# A minibinder at the surface of CqsS

The target is the CAI-1 autoinducer sensor kinase/phosphatase CqsS from Pseudomonadota.

Target sequence: MPPLQQKPQQVLVVDDNKSVGDAFAALLDKLGYQHELCDSPERALQKLLRRPYDALLLDLQMPGIDGAALARQLRNRRGPNRHVPIIGISAYTPEQLTADQRALFDNYLMKPVRLDALSSALAEVFPAKD

Starting binder: SGGDSEEIKKLRQKAYDLEFEMVAFQLEGDVSSPEFKKAMKEYKDVHKQLYSLLLSPEERKEHEKELDKFDKYYIKAAASQ

Backbone model:
Amino acid sequence: MPPLQQKPQQVLVVDDNKSVGDAFAALLDKLGYQHELCDSPERALQKLLRRPYDALLLDLQMPGIDGAALARQLRNRRGPNRHVPIIGISAYTPEQLTADQRALFDNYLMKPVRLDALSSALAEVFPAKD
Amino acid sequence: SGGDSEEIKKLRQKAYDLEFEMVAFQLEGDVSSPEFKKAMKEYKDVHKQLYSLLLSPEERKEHEKELDKFDKYYIKAAASQ
């Protein structure tokens, strides 16, 4: 029974607003990805240090500068997600970030997030075959 | 946060609600409707207010210019239908 036992790619969503998190969950469901929602960078880091994910959607405009800091902490620690693809999501242009901060992200999406843009960004960081 | 005025908190919540609503339109495949266009306009108006409250004048102008490009994307996507 291989098809139903194959694990779909799993995406961790980090966004402190329930409505926005639910919106991302609905988009990911439409695209056929599994997901978990997390409402804080601290809880996200705990999950990321304990088990692998296939991609991380990270809201850069959470209170404080937590999104870029989370990405940096993840890259600097040993763990199953040190090299996980990270897609930054923001209502603000990437020019608000330094070049070093932008380098932490494998892709960047402006809000409001379009279904086709999310699909393309995920396909770019982990193609469906591999 | 501890520094946000009541106005900023209301605007942030409205922005979140509109973001969710716009995703719902996309999931139904309905991005050409008057309702979607109204939601997009409200989303842009809310963010322009937030930008004016939270950003320098130069940053505000840059962000508002990017916001004004968003409905061109949706108009183009609808026309390809």

All structures and effects described here are computed, and none comes from measurement.

## The faces of binder helices 1 and 2

The first variant, H47Y in binder helix 2, is predicted to boost binding. Histidine only grazes target A91, whereas tyrosine rests against it, probably because the larger ring spans the gap. This variant becomes the baseline.

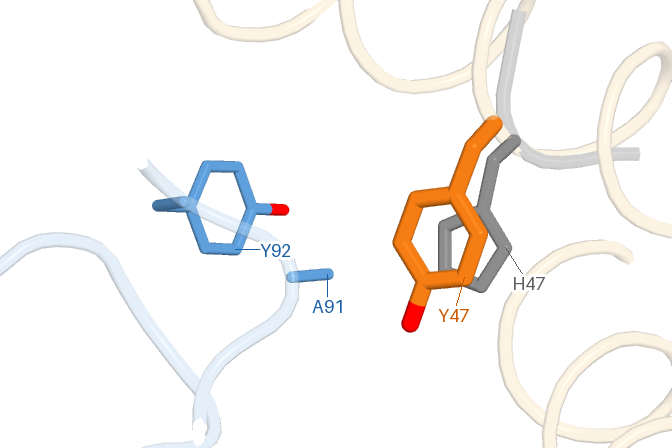
H47Y beside target A91 and Y92, with the old side chain gray, the new one orange and target residues blue. In every panel, a dashed line is a polar contact in that particular model; the discussion ignores those that don't recur across predictions.

Together, E19D, F20Q and Y43W are predicted to diminish binding sharply. In the baseline, binder E19 forms a salt bridge with target K111, F20 lies against target S19 and A23, and Y43 against target K111 and P112. The variant yields no reliable complex, so the shorter acid, lost phenyl ring and bulkier indole all remain suspects. None is kept.

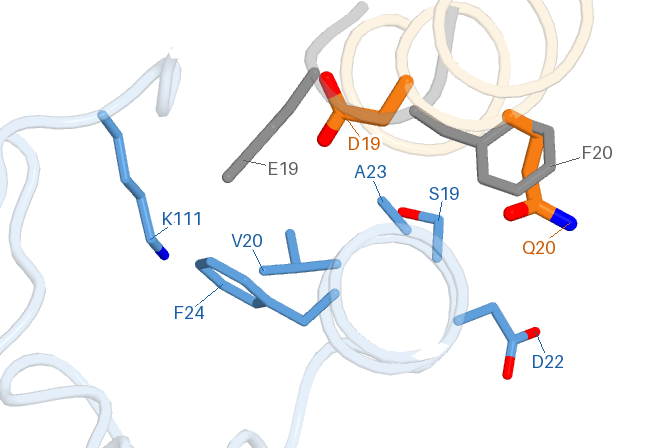
E19D and F20Q near target S19, V20, A23 and K111.

## Contacts along binder helices 1 and 3

With V23L and H63N, the design is expected to be a stronger binder. In helix 1, leucine keeps valine's contact with target A23 and exchanges target L27 for F24, a plausible hydrophobic partner for a longer side chain. In helix 3, asparagine gives up target Q96 but retains histidine's packing with target Y92 and T93 and its hydrogen bond to the T93 backbone. Their contributions cannot be separated, and both enter the baseline.

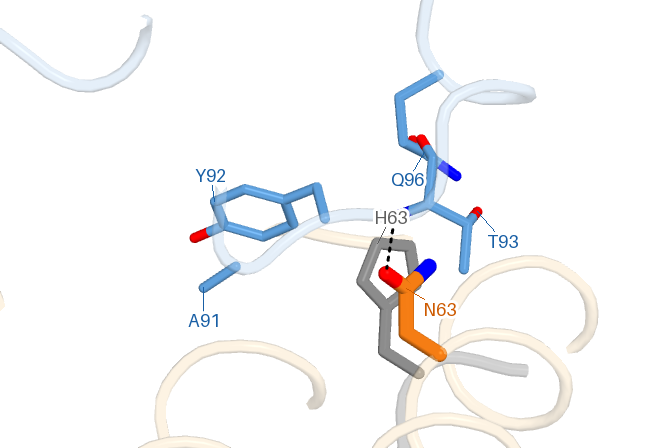
H63N beside target Y92, T93 and Q96.

A24M with E59A is predicted to boost binding, and both are carried forward. Methionine brushes target A23, where alanine had no lasting contact, while shortening binder E59 nearly removes its contact with target Q96. Binder F70 also trades target M110 and K111 for R114. These changes offer no clear explanation for the gain.

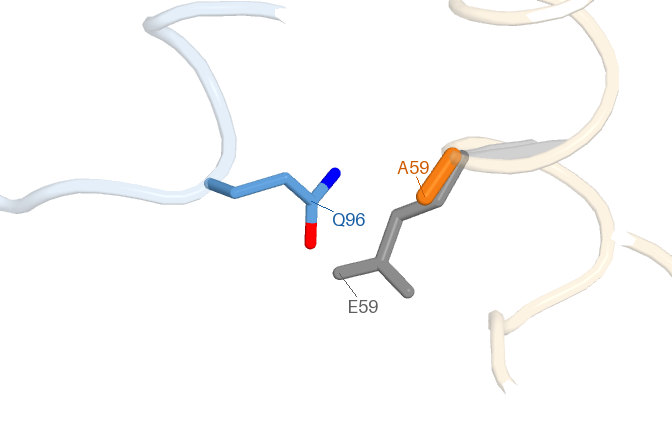
E59A beside target Q96.

A weaker binder is expected from Q26H with E66V. Binder Q26 hydrogen-bonds to the backbone of target V113 and L115, but histidine keeps only the L115 bond. Valine at 66 adds target M110 to the existing T93 contact, and the binder shifts on the target. The lost bond may matter, although neither mutation is isolated. The baseline stands.

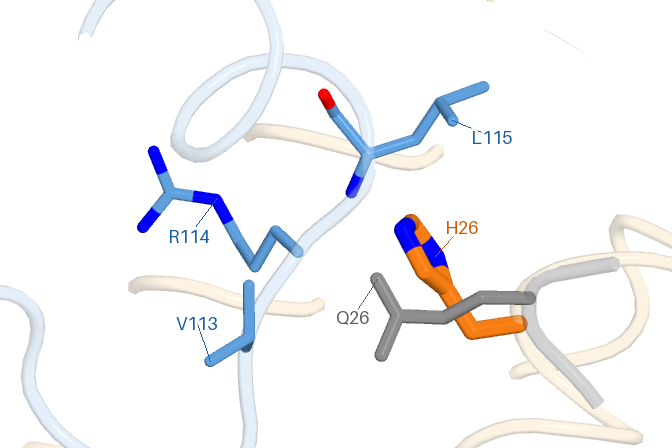
Q26H beside target V113, R114 and L115.

## The target loop from A91 to T93

N63L is predicted to diminish binding and is dropped. Leucine still lies against target Y92 and T93, but its side chain cannot hydrogen-bond to the T93 backbone. Binder Y47 also loses a bond it has by now formed with target Q61. Exposed backbone needs a polar partner to replace water, which probably explains why a hydrocarbon of similar size serves less well.

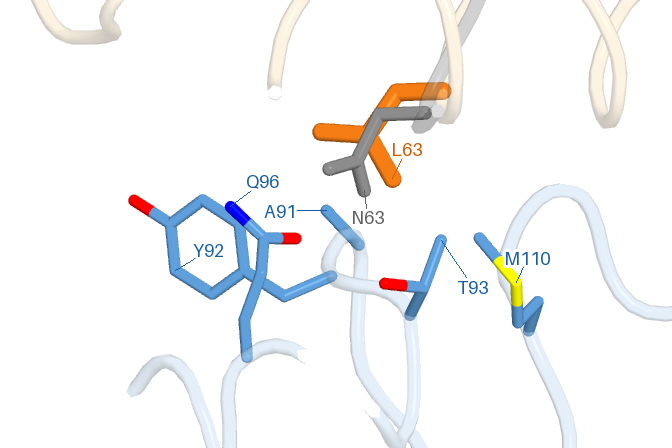
N63L beside target A91, Y92 and T93.

Y51L, in helix 2, is expected to give a weaker binder. Leucine preserves the contact with target Y92 but loses tyrosine's hydrogen bond to the target A91 backbone. Binder N63 picks up a bond to that backbone, apparently without making up for the missing ring and hydroxyl. Y51 stays.

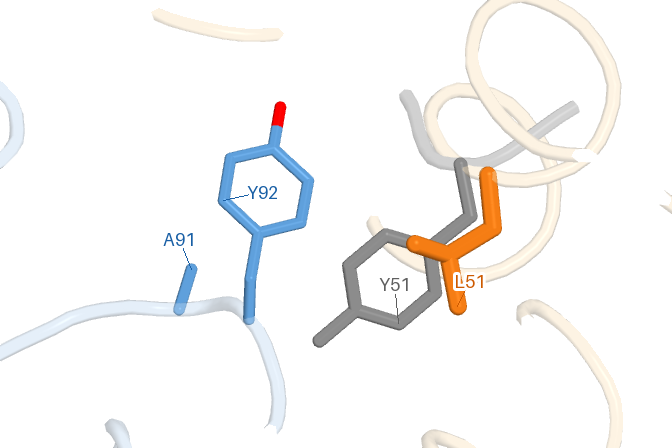
Y51L beside target A91 and Y92.

## Charged sites and neighboring packing

Combining D4S and E19K is predicted to diminish binding greatly. Binder D4, in a loop, has no persistent target contact. E19 lies near the target acids D15 and D59 but pairs with target K111, so lysine would turn that attraction into repulsion. This is the likelier cause, though the modelled complex is too uncertain to show it. Both mutations are discarded.

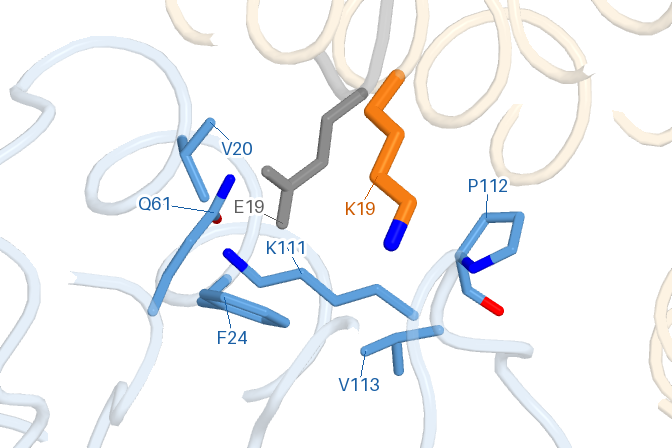
E19K, laid onto the earlier design's pose, near target V20, Q61 and K111.

E62R is predicted to leave binding essentially unchanged. Glutamate in helix 3 touches target T93 and sits near the like-charged E95. Arginine removes that repulsion, lies against both, and hydrogen-bonds to target T93 and Q96. The contacts look better, but perhaps gain little over contact with water. The baseline keeps E62.

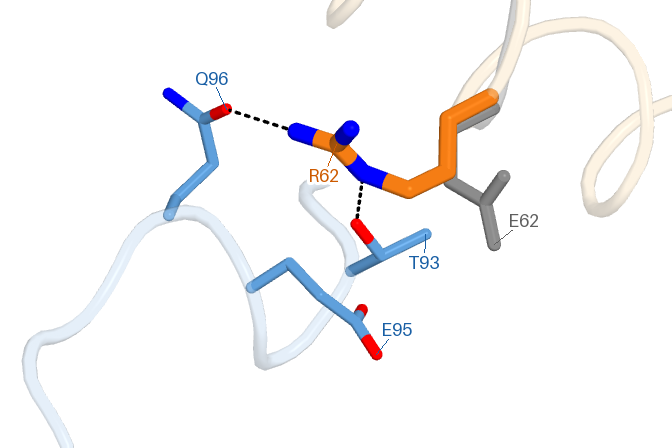
E62R beside target T93, E95 and Q96.

A much weaker binder is expected from E19R, Q26T and L67M together. Arginine again puts positive charge by target K111, threonine may be too short for glutamine's backbone bonds, and methionine replaces a leucine that only skims target K111 and P112. With no dependable complex, these remain inferences, and none of the mutations is retained.

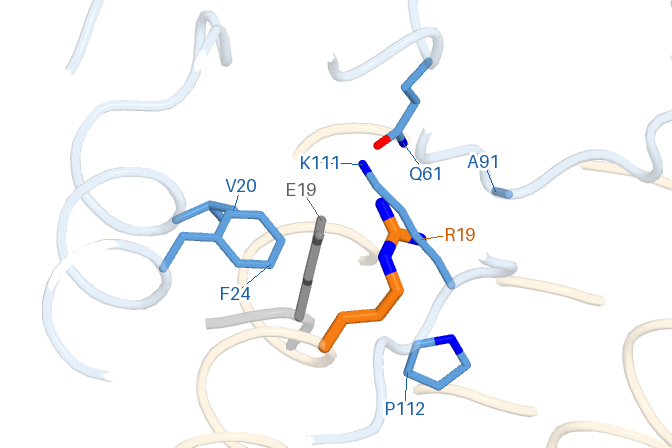
E19R, laid onto the earlier design's pose, near target V20, A91 and K111.

L23Y with Y43K is predicted to diminish binding severely and is set aside. Tyrosine at 23 loses target F24, reaching instead to target P112 and hydrogen-bonding to the V113 backbone. Lysine at 43 keeps target P112 but loses the ring's packing with K111. An oversized residue at 23, a positive charge near target K111, or both could be responsible.

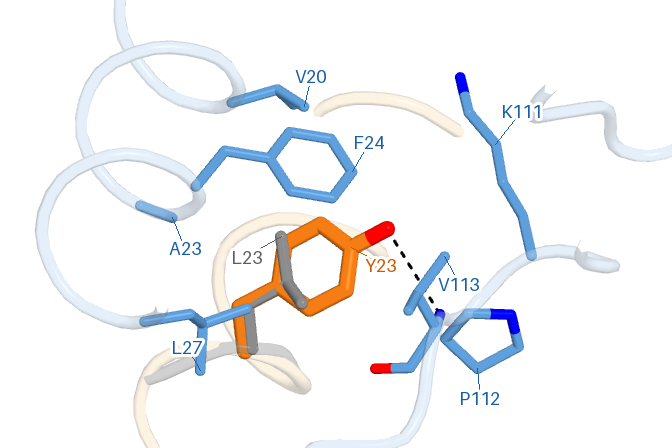
L23Y among target V20, A23, F24, P112 and V113.

Y16R is predicted to boost binding and joins the baseline. Tyrosine in helix 1 simply rests on target N17. Arginine keeps that contact and forms salt bridges with target D15, D16 and D59, which apparently outweigh its proximity to target K111. Positive charge thus seems useful where it reaches the acidic cluster and leaves binder E19 paired with K111.

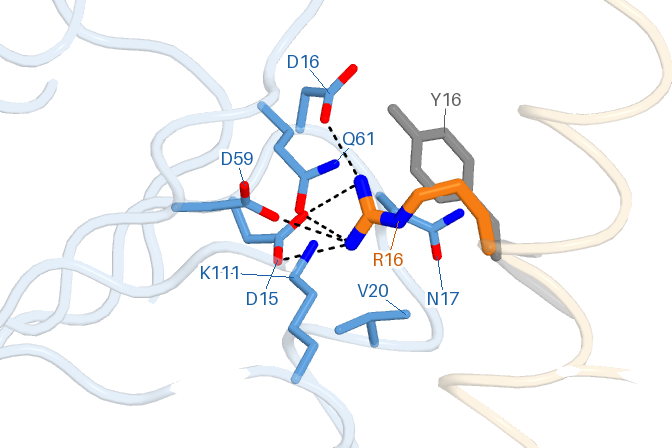
Y16R among target D15, D16, N17, D59 and K111.

## The two flanks of the interface

Y51G with N63E is expected to produce a far weaker binder and is not adopted. Glycine loses both the target A91 backbone bond and the Y92 contact, and may loosen helix 2. Glutamate touches target Y92 but loses T93 and its backbone bond. Binder L55 also leaves target Y92, so the grip on this loop appears to weaken broadly.

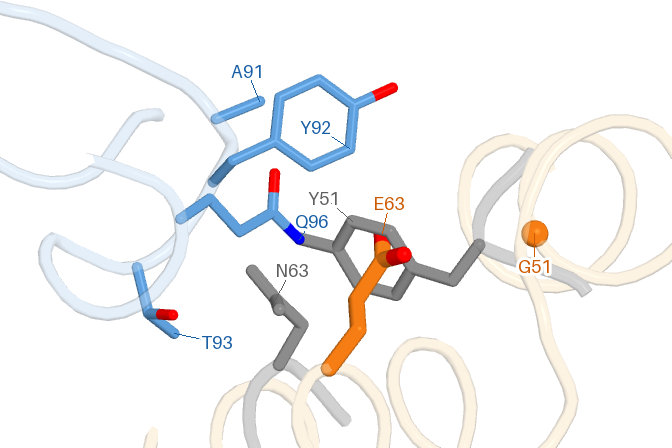
N63E and Y51G beside target A91, Y92 and T93.

L27R and N63Q together are predicted to diminish binding markedly. Arginine brings charge to a position facing the nonpolar target A26 and L27, while glutamine may overshoot the target T93 backbone that asparagine reaches. No trustworthy complex emerges to distinguish these possibilities, and the baseline is unchanged.

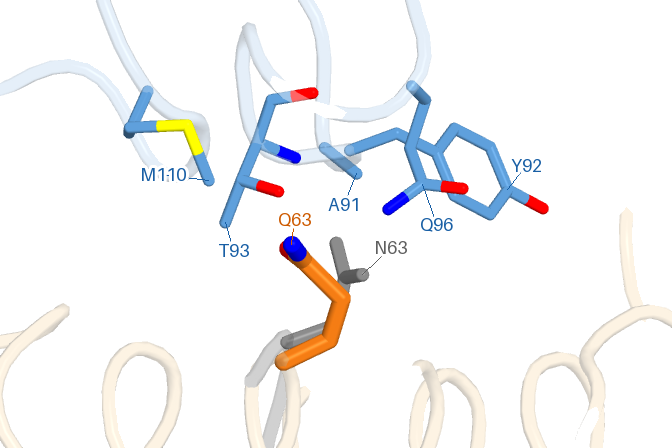
N63Q, laid onto the earlier design's pose, near target Y92, T93 and Q96.

A stronger binder is expected from M22I, L27V and Y73F, which are all kept. Isoleucine preserves the contact with target P112, and valine those with target A26 and L27. Phenylalanine in helix 3 keeps target R114 and adds D116, while binder M24 settles against target A23. A closer nonpolar fit is plausible, but no single mutation can be credited.

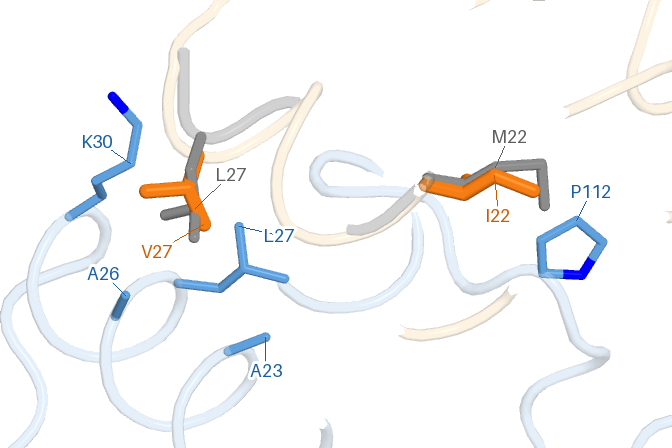
L27V and M22I near target A26, L27 and P112.

Q26P is predicted to diminish binding and is left out. Proline loses glutamine's bonds to the target V113 and L115 backbone and its packing with R114, making only glancing contact with target K30 and L115. It may also distort helix 1.

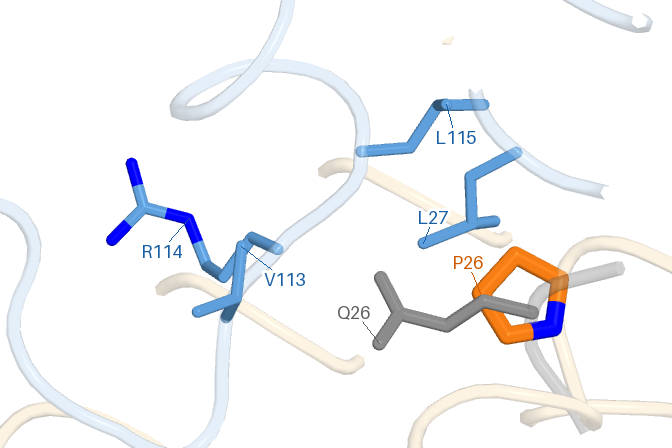
Q26P near target V113, R114 and L115.

## The interface as a whole

The best design carries Y16R, M22I, V23L, A24M, L27V, H47Y, E59A, H63N and Y73F. It is expected to be a far stronger binder than the starting design, and its interface is modelled with confidence.

Final binder: SGGDSEEIKKLRQKARDLEFEILMFQVEGDVSSPEFKKAMKEYKDVYKQLYSLLLSPEARKENEKELDKFDKFYIKAAASQ

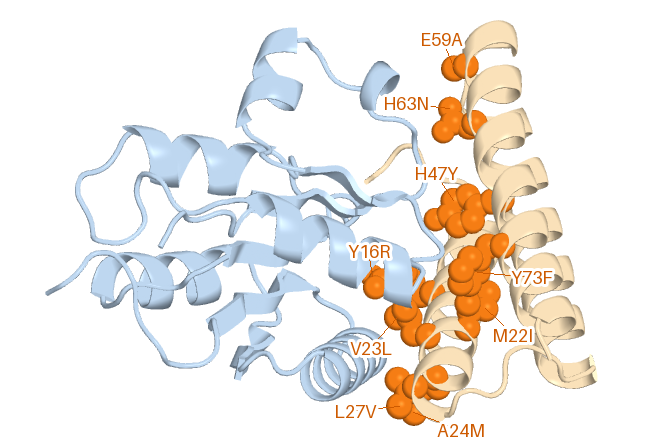
The final complex, with the target pale blue, the binder pale orange and side chains that differ from the start as orange spheres.

The predictions favor a binder with arginine at 16 for the target's aspartate cluster and glutamate at 19 for target K111. They also favor polar groups that reach exposed target backbone: binder Q26 for V113 and L115, Y51 for A91, and N63 for T93, with Y47 packing by target A91 and Y92 and bonding to Q61.

Nonpolar residues complete the preferred surface, although their evidence comes from combined mutations. Binder F20, L23, M24 and V27 cover the target helix around A23, while binder I22, Y43, F70 and F73 line the target stretch from K111 to D116.

The predictions argue against leucine at 51 or 63 and proline at 26. Less directly, they discourage replacing E19, adding positive charge at 27 or 43, or placing a bulky ring at 23. Extra hydrogen bonds at the rim, as with arginine at 62, need not improve predicted binding.